# Shaping a nanobody against a YopX domain protein

The target is a bacterial YopX protein domain-containing protein, and the sequence here may be just one domain of it. The site consists mostly of loops, flanked by strand residues and a little helix.

Target sequence: MNSFKQWFRLINNQKPVGFLKILDDNTQLFSKDNYAWSTQKITYEKAFHWSGIVDRNNYPLFENDIIALRLTSQPNPKKQYMIIFDETLQQFFLNDLNSDERLTLFAGKLPIINKQEITFIGVSI

The binder is a nanobody (VHH), numbered sequentially along the chain and not by an antibody scheme.

Starting binder: QVQLVETGGGLVQPGGSLRLSCTASGFTIKNKVLTWYRQAPGKQRELVAVISNFDGFTNYTDSVRGRFTISRDNTKNMVYLQMNSLKPEDTAVYYCNVYNSKSWGQGTQVTVSS

The predicted pose of the binder on its target:
């Protein structure tokens, strides 16, 4: 179950309702928990792309997820970011929730953020 | 006026080590995502290592992970690549850069040959 080309968080009626994986052969698998997968469809209005990274607990992070980053040089409260997919650049960024600052999430295929510093906060809907 | 100059390349036997240096001028490397790329003859330039602009987190392609270490010295405005356990497949011209910069230096040749 590791060969897939796309992975999404699914949203319906302004709530997360499950997940979708599209396998390399275009088979669509749905799950409510990312553990039990089947071909039984889940109704959804929006699908948020998997960002390519996981948090400190190895749970996947998706577009529109809100995360907190612990900065090693600062003992202060964690800064919060929203994961954004820029469709023009076909790239993921972190947008600071309290400013116009935008951070790069990857250099090429390499994540530039240590997953041990990432805490999942919620999903922006 | 923005310039990155790579040095420290050379000829080394398999299993050997080299330390590459990159000096930045015309801008400060503080708060920049810094990278090393390499280009072997007849191949496309490939990303080898990256060091993050906040926190100093590093990452590497699988072919060099555990053997290469990228580092930075913001006070000297320098980037380094320590290369250990070198293999013939590491033979290439190595370039440092700011990620997404279109401007490349001349690079430094690393040749691993018995």
């Amino acid at each position: 179950m590791n060969s897939f080309k796309q992975w999404f968080r699914l949203i319906n009626n302004q709530k997360p309702v499950g997940f979708l994986k599209i396998l390399d052969d275009n088979t669509q698998l749905f799950s409510k928990d990312n553990y039990a997968w089947s071909t039984q469809k889940i109704t959804y209005e929006k699908a948020f792309h998997w960002s390519g990274i996981v948090d400190r607990n190895n749970y996947p992070l998706f577009e529109n997820d809100i995360i907190a980053l612990r900065l090693t040089s600062q003992p202060n409260p964690k800064k919060q970011y929203m994961i954004i997919f820029d469709e023009t650049l076909q790239q993921f960024f972190l947008n600071d929730l309290n400013s116009d600052e935008r951070l790069t999430l990857f250099a090429g295929k390499l994540p530039i953020i240590n997953k041990q510093e990432i805490t999942f906060i919620g999903v922006s809907i | 006026q923005v310039q990155l100059v790579e040095t420290g390349g050379g000829l080394v036997q398999p299993g050997g080590s080299l330390r590459l240096s990159c000096t930045a001028s015309g801008f400060t490397i503080k708060n920049k995502v810094l990278t090393w790329y390499r280009q072997a003859p007849g191949k496309q330039r490939e990303l080898v290592a990256v060091i993050s602009n906040f926190d100093g987190f590093t990452n590497y392609t699988d072919s060099v992970r555990g053997r290469f270490t990228i580092s930075r010295d913001n006070t000297k405005n320098m980037v380094y690549l320590q290369m250990n356990s070198l293999k013939p497949e590491d033979t290439a011209v190595y370039y440092c850069n700011v990620y997404n910069s279109k401007s490349w230096g001349q690079g430094t040749q690393v040749t691993v040959s018995s």

All structures and outcomes below come from computer models, and none has been checked in an experiment. Each step applies its substitutions to the best design so far. Substitutions always refer to the binder, which starts out without a reliable pose on the target.

## CDR2 and the target's nonpolar surface

Step 1 makes F54I in CDR2, and predicted affinity increases over the starting design. With Phe54 the model cannot place the binder convincingly, whereas Ile54 rests against the target's Leu71, Leu103 and Ile113. A compact, branched side chain may fit among these aliphatic residues more easily than a broad ring. Ile54 is carried forward.

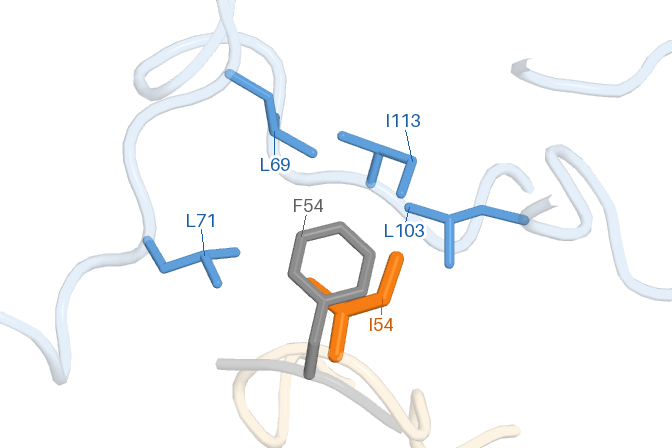
F54I near the target's Leu69, Leu71, Leu103 and Ile113, with the old side chain gray, the new one orange and target residues blue. Only one of the repeated predictions is pictured each time, with dashes for its possible hydrogen bonds; the text counts only contacts that most of the models share.

When N59T is introduced in step 2, predicted binding is greatly weakened. The binder's Asn59, also in CDR2, lies against the target's Leu110 and hydrogen bonds to the backbone of Pro111. With threonine, no dependable pose remains. Threonine is polar too, but its hydroxyl sits closer to the main chain and probably cannot reach where the amide does. Asn59 stays.

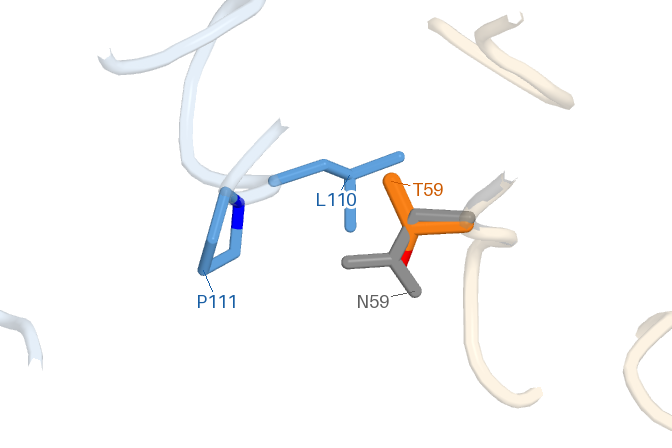
N59T laid onto the earlier design's pose, beside the target's Leu110 and Pro111.

After D55E, F57L and Y99E in step 3, predicted affinity is higher. The binder shifts on the target. Glu55 grazes the target's Ser73, as Asp55 did, and now Leu71 too. Leu57 keeps only Ile113 from the Ile112 to Asn114 stretch that Phe57 covered. In CDR3, Glu99 gives up Tyr99's packing on Thr104, Phe106 and Ala107 and its hydrogen bond to the Gly108 backbone.

Elsewhere, the binder's Val33 and Ser52 lose their hold on Ile112, and Ile54 leaves Ile113. Asn59, however, gains packing on Ile113 and Asn114 and a hydrogen bond to the Ile113 backbone. That may offset the losses, though no single substitution can be credited. All three are kept.

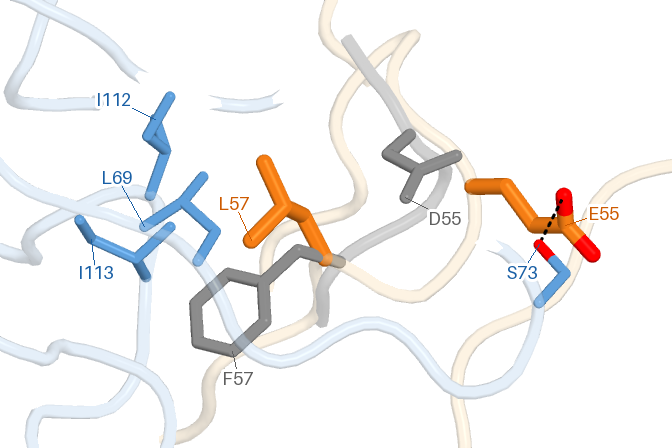
F57L and D55E, with the old binder laid onto the new pose, near the target's Leu69, Ser73, Ile112 and Ile113.

## Along the target loop from Ala107 to Asn114

Step 4 combines N53Y, G56D and N59T, and modelled affinity drops far below that of the best design so far. The variant has no trustworthy pose. Beforehand, the binder's Asn53 only brushes the target's Leu103 and Gly56 has no stable contact, while Asn59 bonds to the backbone of Pro111 and Ile113. Given step 2, N59T is the main suspect.

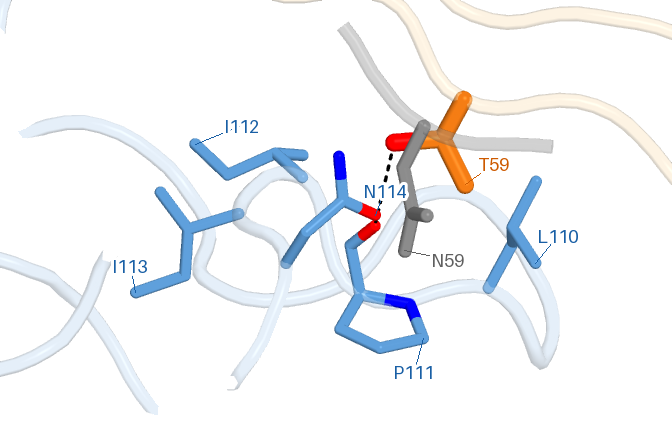
N59T beside the target's loop from Leu110 to Asn114.

When N59T is introduced alone in step 5, predicted binding is again much weaker. The pose is lost, along with Asn59's backbone bonds and its packing on Leu110, Ile113 and Asn114. This substitution is therefore enough to account for step 4, which says little about the other two.

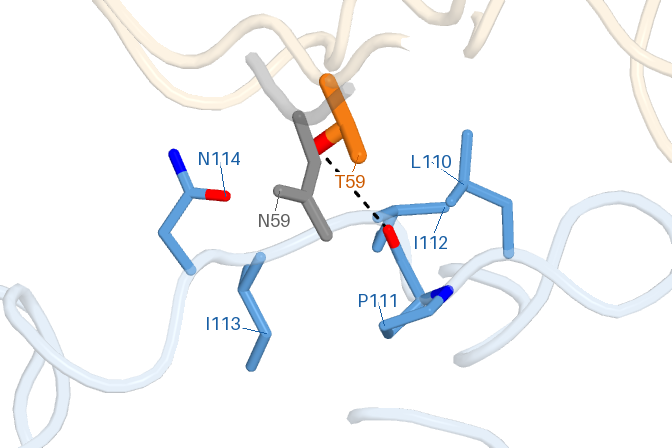
N59T with the target's Leu110, Pro111, Ile112, Ile113 and Asn114.

After V50I, N53Y and L57A in step 6, computed affinity is far lower. The model finds no settled placement. The binder's Val50 had nestled against the target's Ala107, Leu110 and Ile112, where an extra carbon could cause crowding. Alanine at 57 would shorten the side chain resting on Ile113, and tyrosine adds bulk near Leu103. Their effects cannot be separated here.

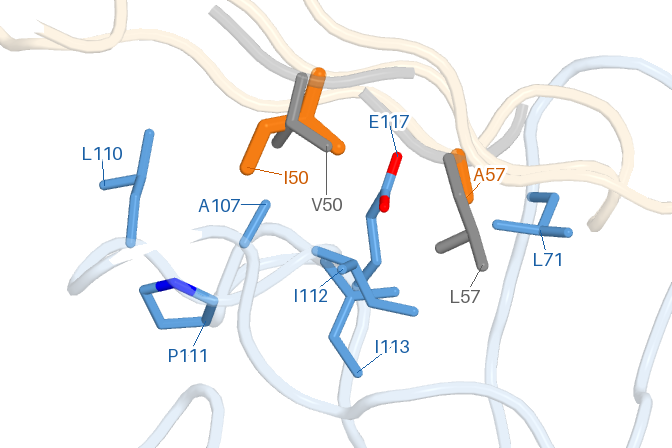
V50I and L57A near target residues including Ala107, Leu110, Ile112 and Ile113.

Step 7 brings S52N, L57A and T58N, and predicted affinity falls sharply. Again there is no reliable pose. The binder's Ser52 and Thr58 both skim the target's Ile112, with Thr58 also near Asn114, so asparagines might be awkward in that space. L57A is shared with step 6, which suggests that the leucine matters without proving it.

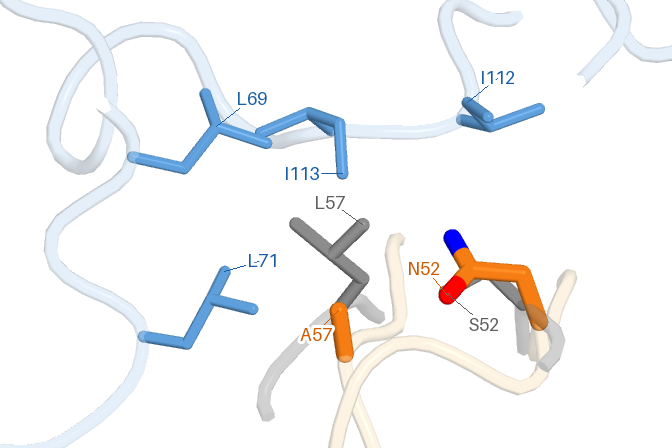
L57A and S52N near the target's Leu69, Leu71, Ile112 and Ile113.

## CDR2 between Leu103 and Leu110

When N53Y is introduced alone in step 8, predicted binding is essentially unchanged. Tyr53 packs against the target's Leu103, which Asn53 only brushed, and the framework's Leu47 gains contact with Gly108. The position evidently has room for a ring, but added contact need not improve a design. N53Y now looks an unlikely cause of the losses in steps 4 and 6. Asn53 is retained.

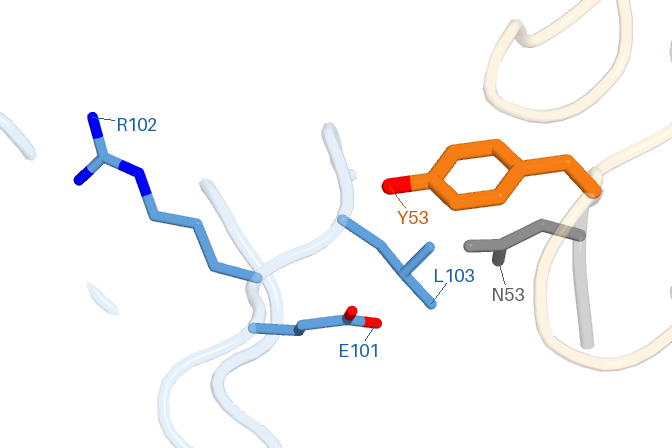
N53Y beside the target's Glu101, Arg102 and Leu103.

After I54Y, L57Y and N59W in step 9, expected affinity is much lower. The binder can no longer be placed with confidence. Large aromatics replace Ile54 on the target's Leu103, Leu57 on Ile113 and the backbone-binding Asn59. Tryptophan cannot reproduce an amide's bonding pattern, and the rings may be too bulky, but any of the three could be responsible.

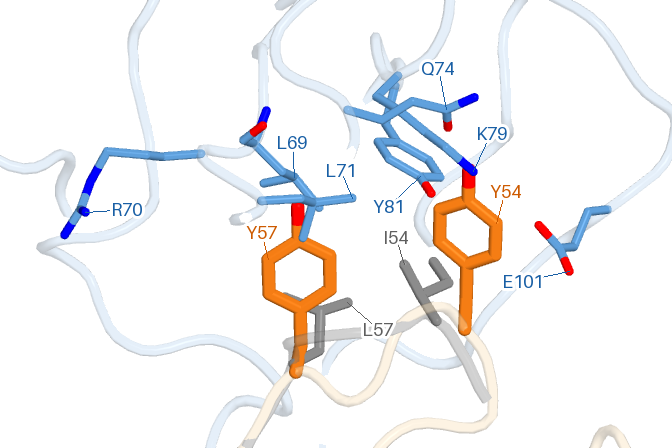
I54Y and L57Y laid onto the earlier design's pose, near target residues including Leu69, Leu71, Lys79 and Tyr81.

Step 10 makes T35V, V50M and N59S, with a large decrease in predicted affinity. No convincing pose survives. In CDR1, valine removes the hydroxyl of Thr35, which lay at the edge of the target's Ala107. Methionine puts a longer chain in Val50's place against Ala107, Leu110 and Ile112. Serine at 59, like threonine, is probably too short to make the backbone bonds.

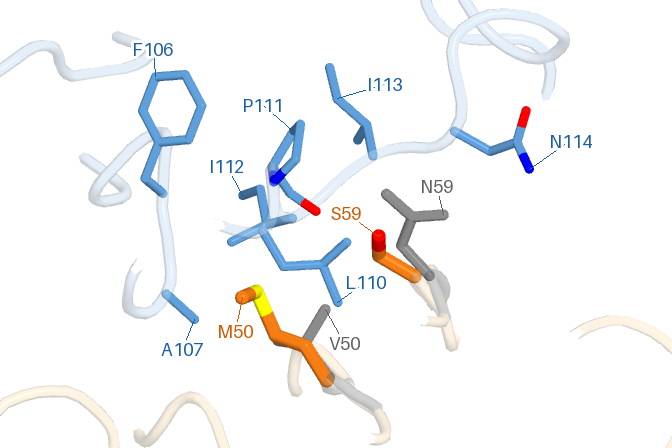
N59S and V50M laid onto the earlier design's pose, along the target's Phe106, Ala107 and Leu110 to Asn114.

When S52T, N53V and G56S are introduced in step 11, modelled binding is weakened, though less severely. The binder stays docked. Thr52 packs on the target's Ile112, which Ser52 only skimmed, and Val53 lightly touches Glu101 as well as Leu103. Ser56 hydrogen bonds to Ser73, where glycine had no lasting contact. However, Ile54 loses its packing on Leu103, and that nonpolar contact may be worth more than the gains. The set is dropped.

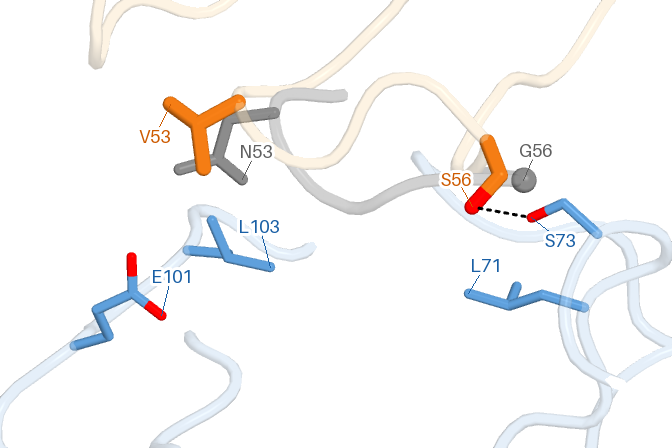
N53V and G56S near the target's Leu71, Ser73, Glu101 and Leu103.

After V50L, N59L and N100V in step 12, predicted affinity is far lower. The pose becomes unreliable. Leucine at 59 is close to asparagine in size but has no amide to bond with the target's Pro111 and Ile113, which hints that filling the space is not enough. Val50 is also enlarged, and CDR3's Asn100 had only a glancing contact with Gly108, so the cause is not isolated.

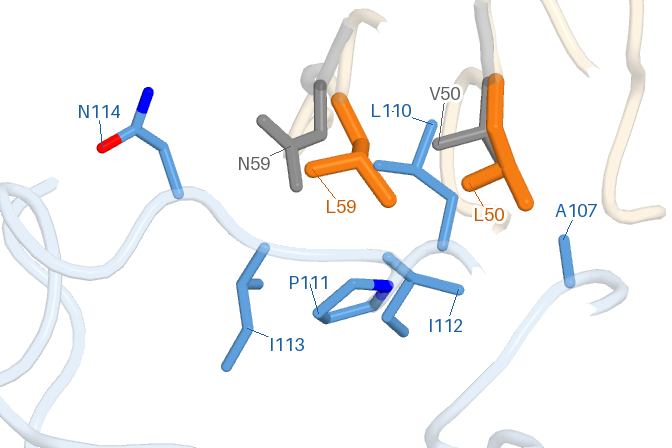
N59L and V50L laid onto the earlier design's pose, by the target's Ala107 and Leu110 to Asn114.

## The CDR2 turn and CDR3

Step 13 makes G56D alone, and predicted affinity increases. Neither Gly56 nor Asp56 has a stable contact with the target, so the gain appears indirect. The binder's Val33 now packs on the target's Thr104, and Asn53 hydrogen bonds to the backbone of Arg102 and Thr104. Aspartate may favor a turn shape that presents nearby residues better. Asp56 is carried forward, having been discarded alongside N59T in step 4.

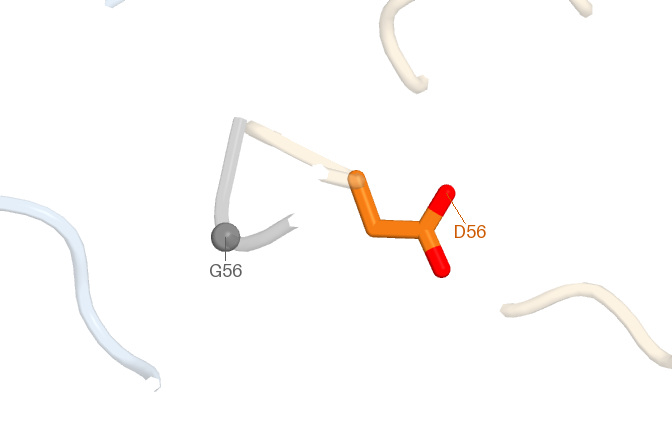
G56D, with the old binder laid onto the new pose and no target residue close enough to be drawn.

When E55G, N59T and E99Y are introduced in step 14, predicted binding is greatly weakened. The model loses the pose. Glycine removes a salt bridge that the binder's Glu55 by now makes with the target's Lys79, and tyrosine replaces a Glu99 that has no regular partner. N59T again removes the amide that bonds to Pro111 and Ile113, a change already costly by itself.

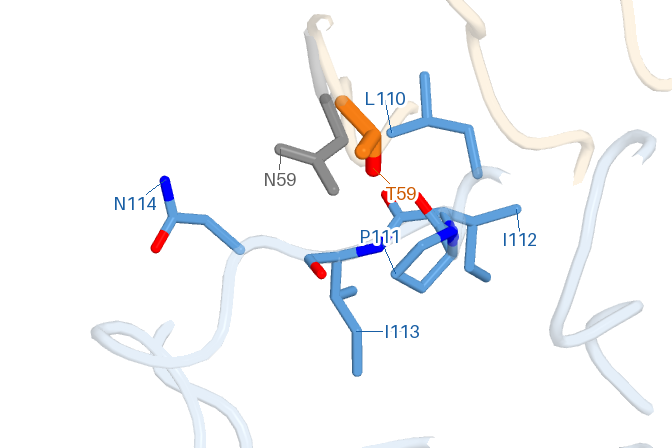
N59T laid onto the earlier design's pose, beside the target's Leu110 to Asn114.

After E55G, T58G and E99Y in step 15, predicted affinity is far higher. The pose shifts, and Gly55, without the salt bridge, just grazes the target's Leu71 and Glu117. Gly58 makes a main-chain hydrogen bond to Asn114, which Thr58 only brushed. The restored Tyr99 packs on Thr104 and Ala107 and bonds to the Gly108 backbone.

The binder's Val33 returns from Thr104 to Ile112, Ser52 regains its bond to the Ile112 backbone, and Ile54 picks up Leu69, while Asn53 loses its bonds from step 13. The glycines plausibly let CDR2 bend closer to the target, although the credit belongs to the whole set. E55G and E99Y were both in step 14, which points further to N59T as the problem there. All three substitutions are kept.

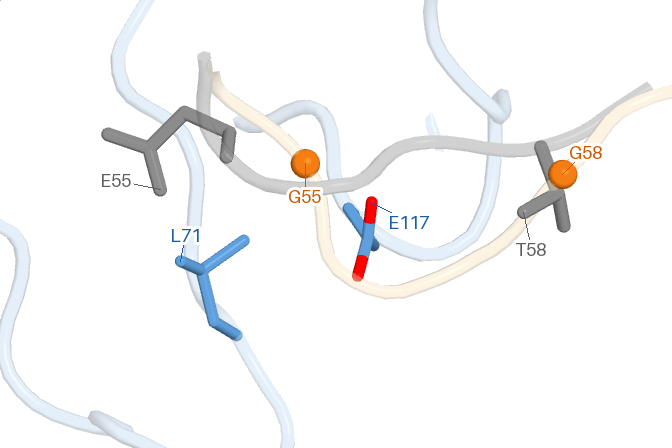
E55G and T58G, with the old binder laid onto the new pose, near the target's Leu71 and Glu117.

Step 16 combines V50L, D56N and G58L, and computed affinity decreases steeply. No dependable pose is found. In the best design so far, Asp56 has come to rest on the target's Leu71, bonding to the Thr72 backbone, to both the backbone and side chain of Ser73, and through its own main chain to Glu117. Asparagine would ease the like-charge pairing with Glu117, but it swaps an acceptor oxygen for a donor group. The leucines could crowd Val50's niche and disturb Gly58's bond to Asn114. Which change matters most is unresolved.

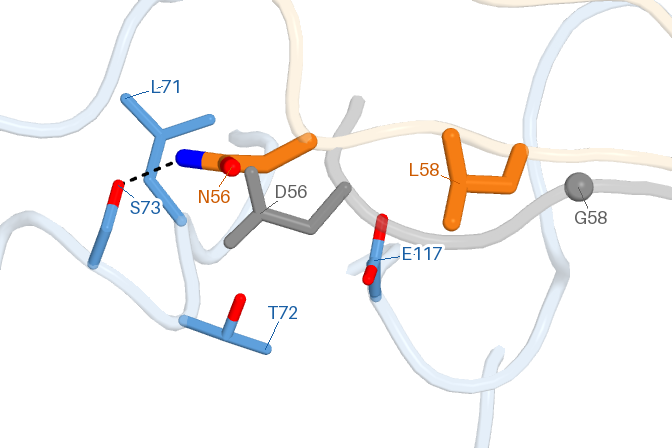
D56N and G58L near the target's Leu71, Thr72, Ser73 and Glu117.

## The interface as a whole

The best design overall comes from step 15. It has a confidently modelled interface and is predicted to bind far better than the start, from which it differs by F54I, D55G, G56D, F57L and T58G.

Final binder: QVQLVETGGGLVQPGGSLRLSCTASGFTIKNKVLTWYRQAPGKQRELVAVISNIGDLGNYTDSVRGRFTISRDNTKNMVYLQMNSLKPEDTAVYYCNVYNSKSWGQGTQVTVSS

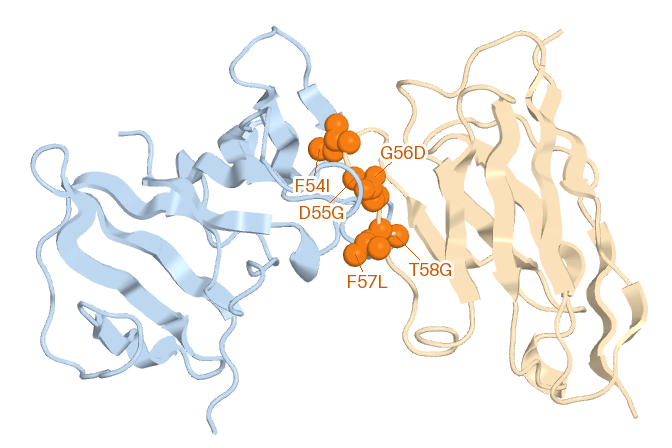
The whole final complex, with the target pale blue, the binder pale orange and side chains that differ from the start as orange spheres.

The predictions favor a binder whose CDR2 follows the target's Leu110 to Asn114 loop and hydrogen bonds to its backbone. Asn59 is the best-supported requirement, with its amide reaching Pro111 and Ile113. Ser52 adds a bond to the Ile112 backbone, and Gly58 bonds to Asn114.

Around those bonds, the models favor modest aliphatic side chains. On the binder, Ile54 sits among the target's Leu69, Tyr81, Leu103 and Ile113, Val50 meets Ala107, Leu110 and Ile112, and Leu57 lies against Asn114 and Glu117. Val33 covers Ile112, while the framework's Leu47 and Thr61 help cover Leu110. The favored turn has glycine at 55 and aspartate at 56, facing Thr72 and Ser73, and Tyr99 supplies a ring over Thr104 and Ala107 and a hydrogen bond to Gly108.

Above all, the predictions argue against replacing Asn59, and they also disfavor phenylalanine at 54. Enlarging Val50 or trimming Leu57 to alanine looks risky, though both were tried only in combinations. Extra contact at position 53 brings no clear benefit, so the models favor preserving the backbone bonds and the close nonpolar fit over adding bulk.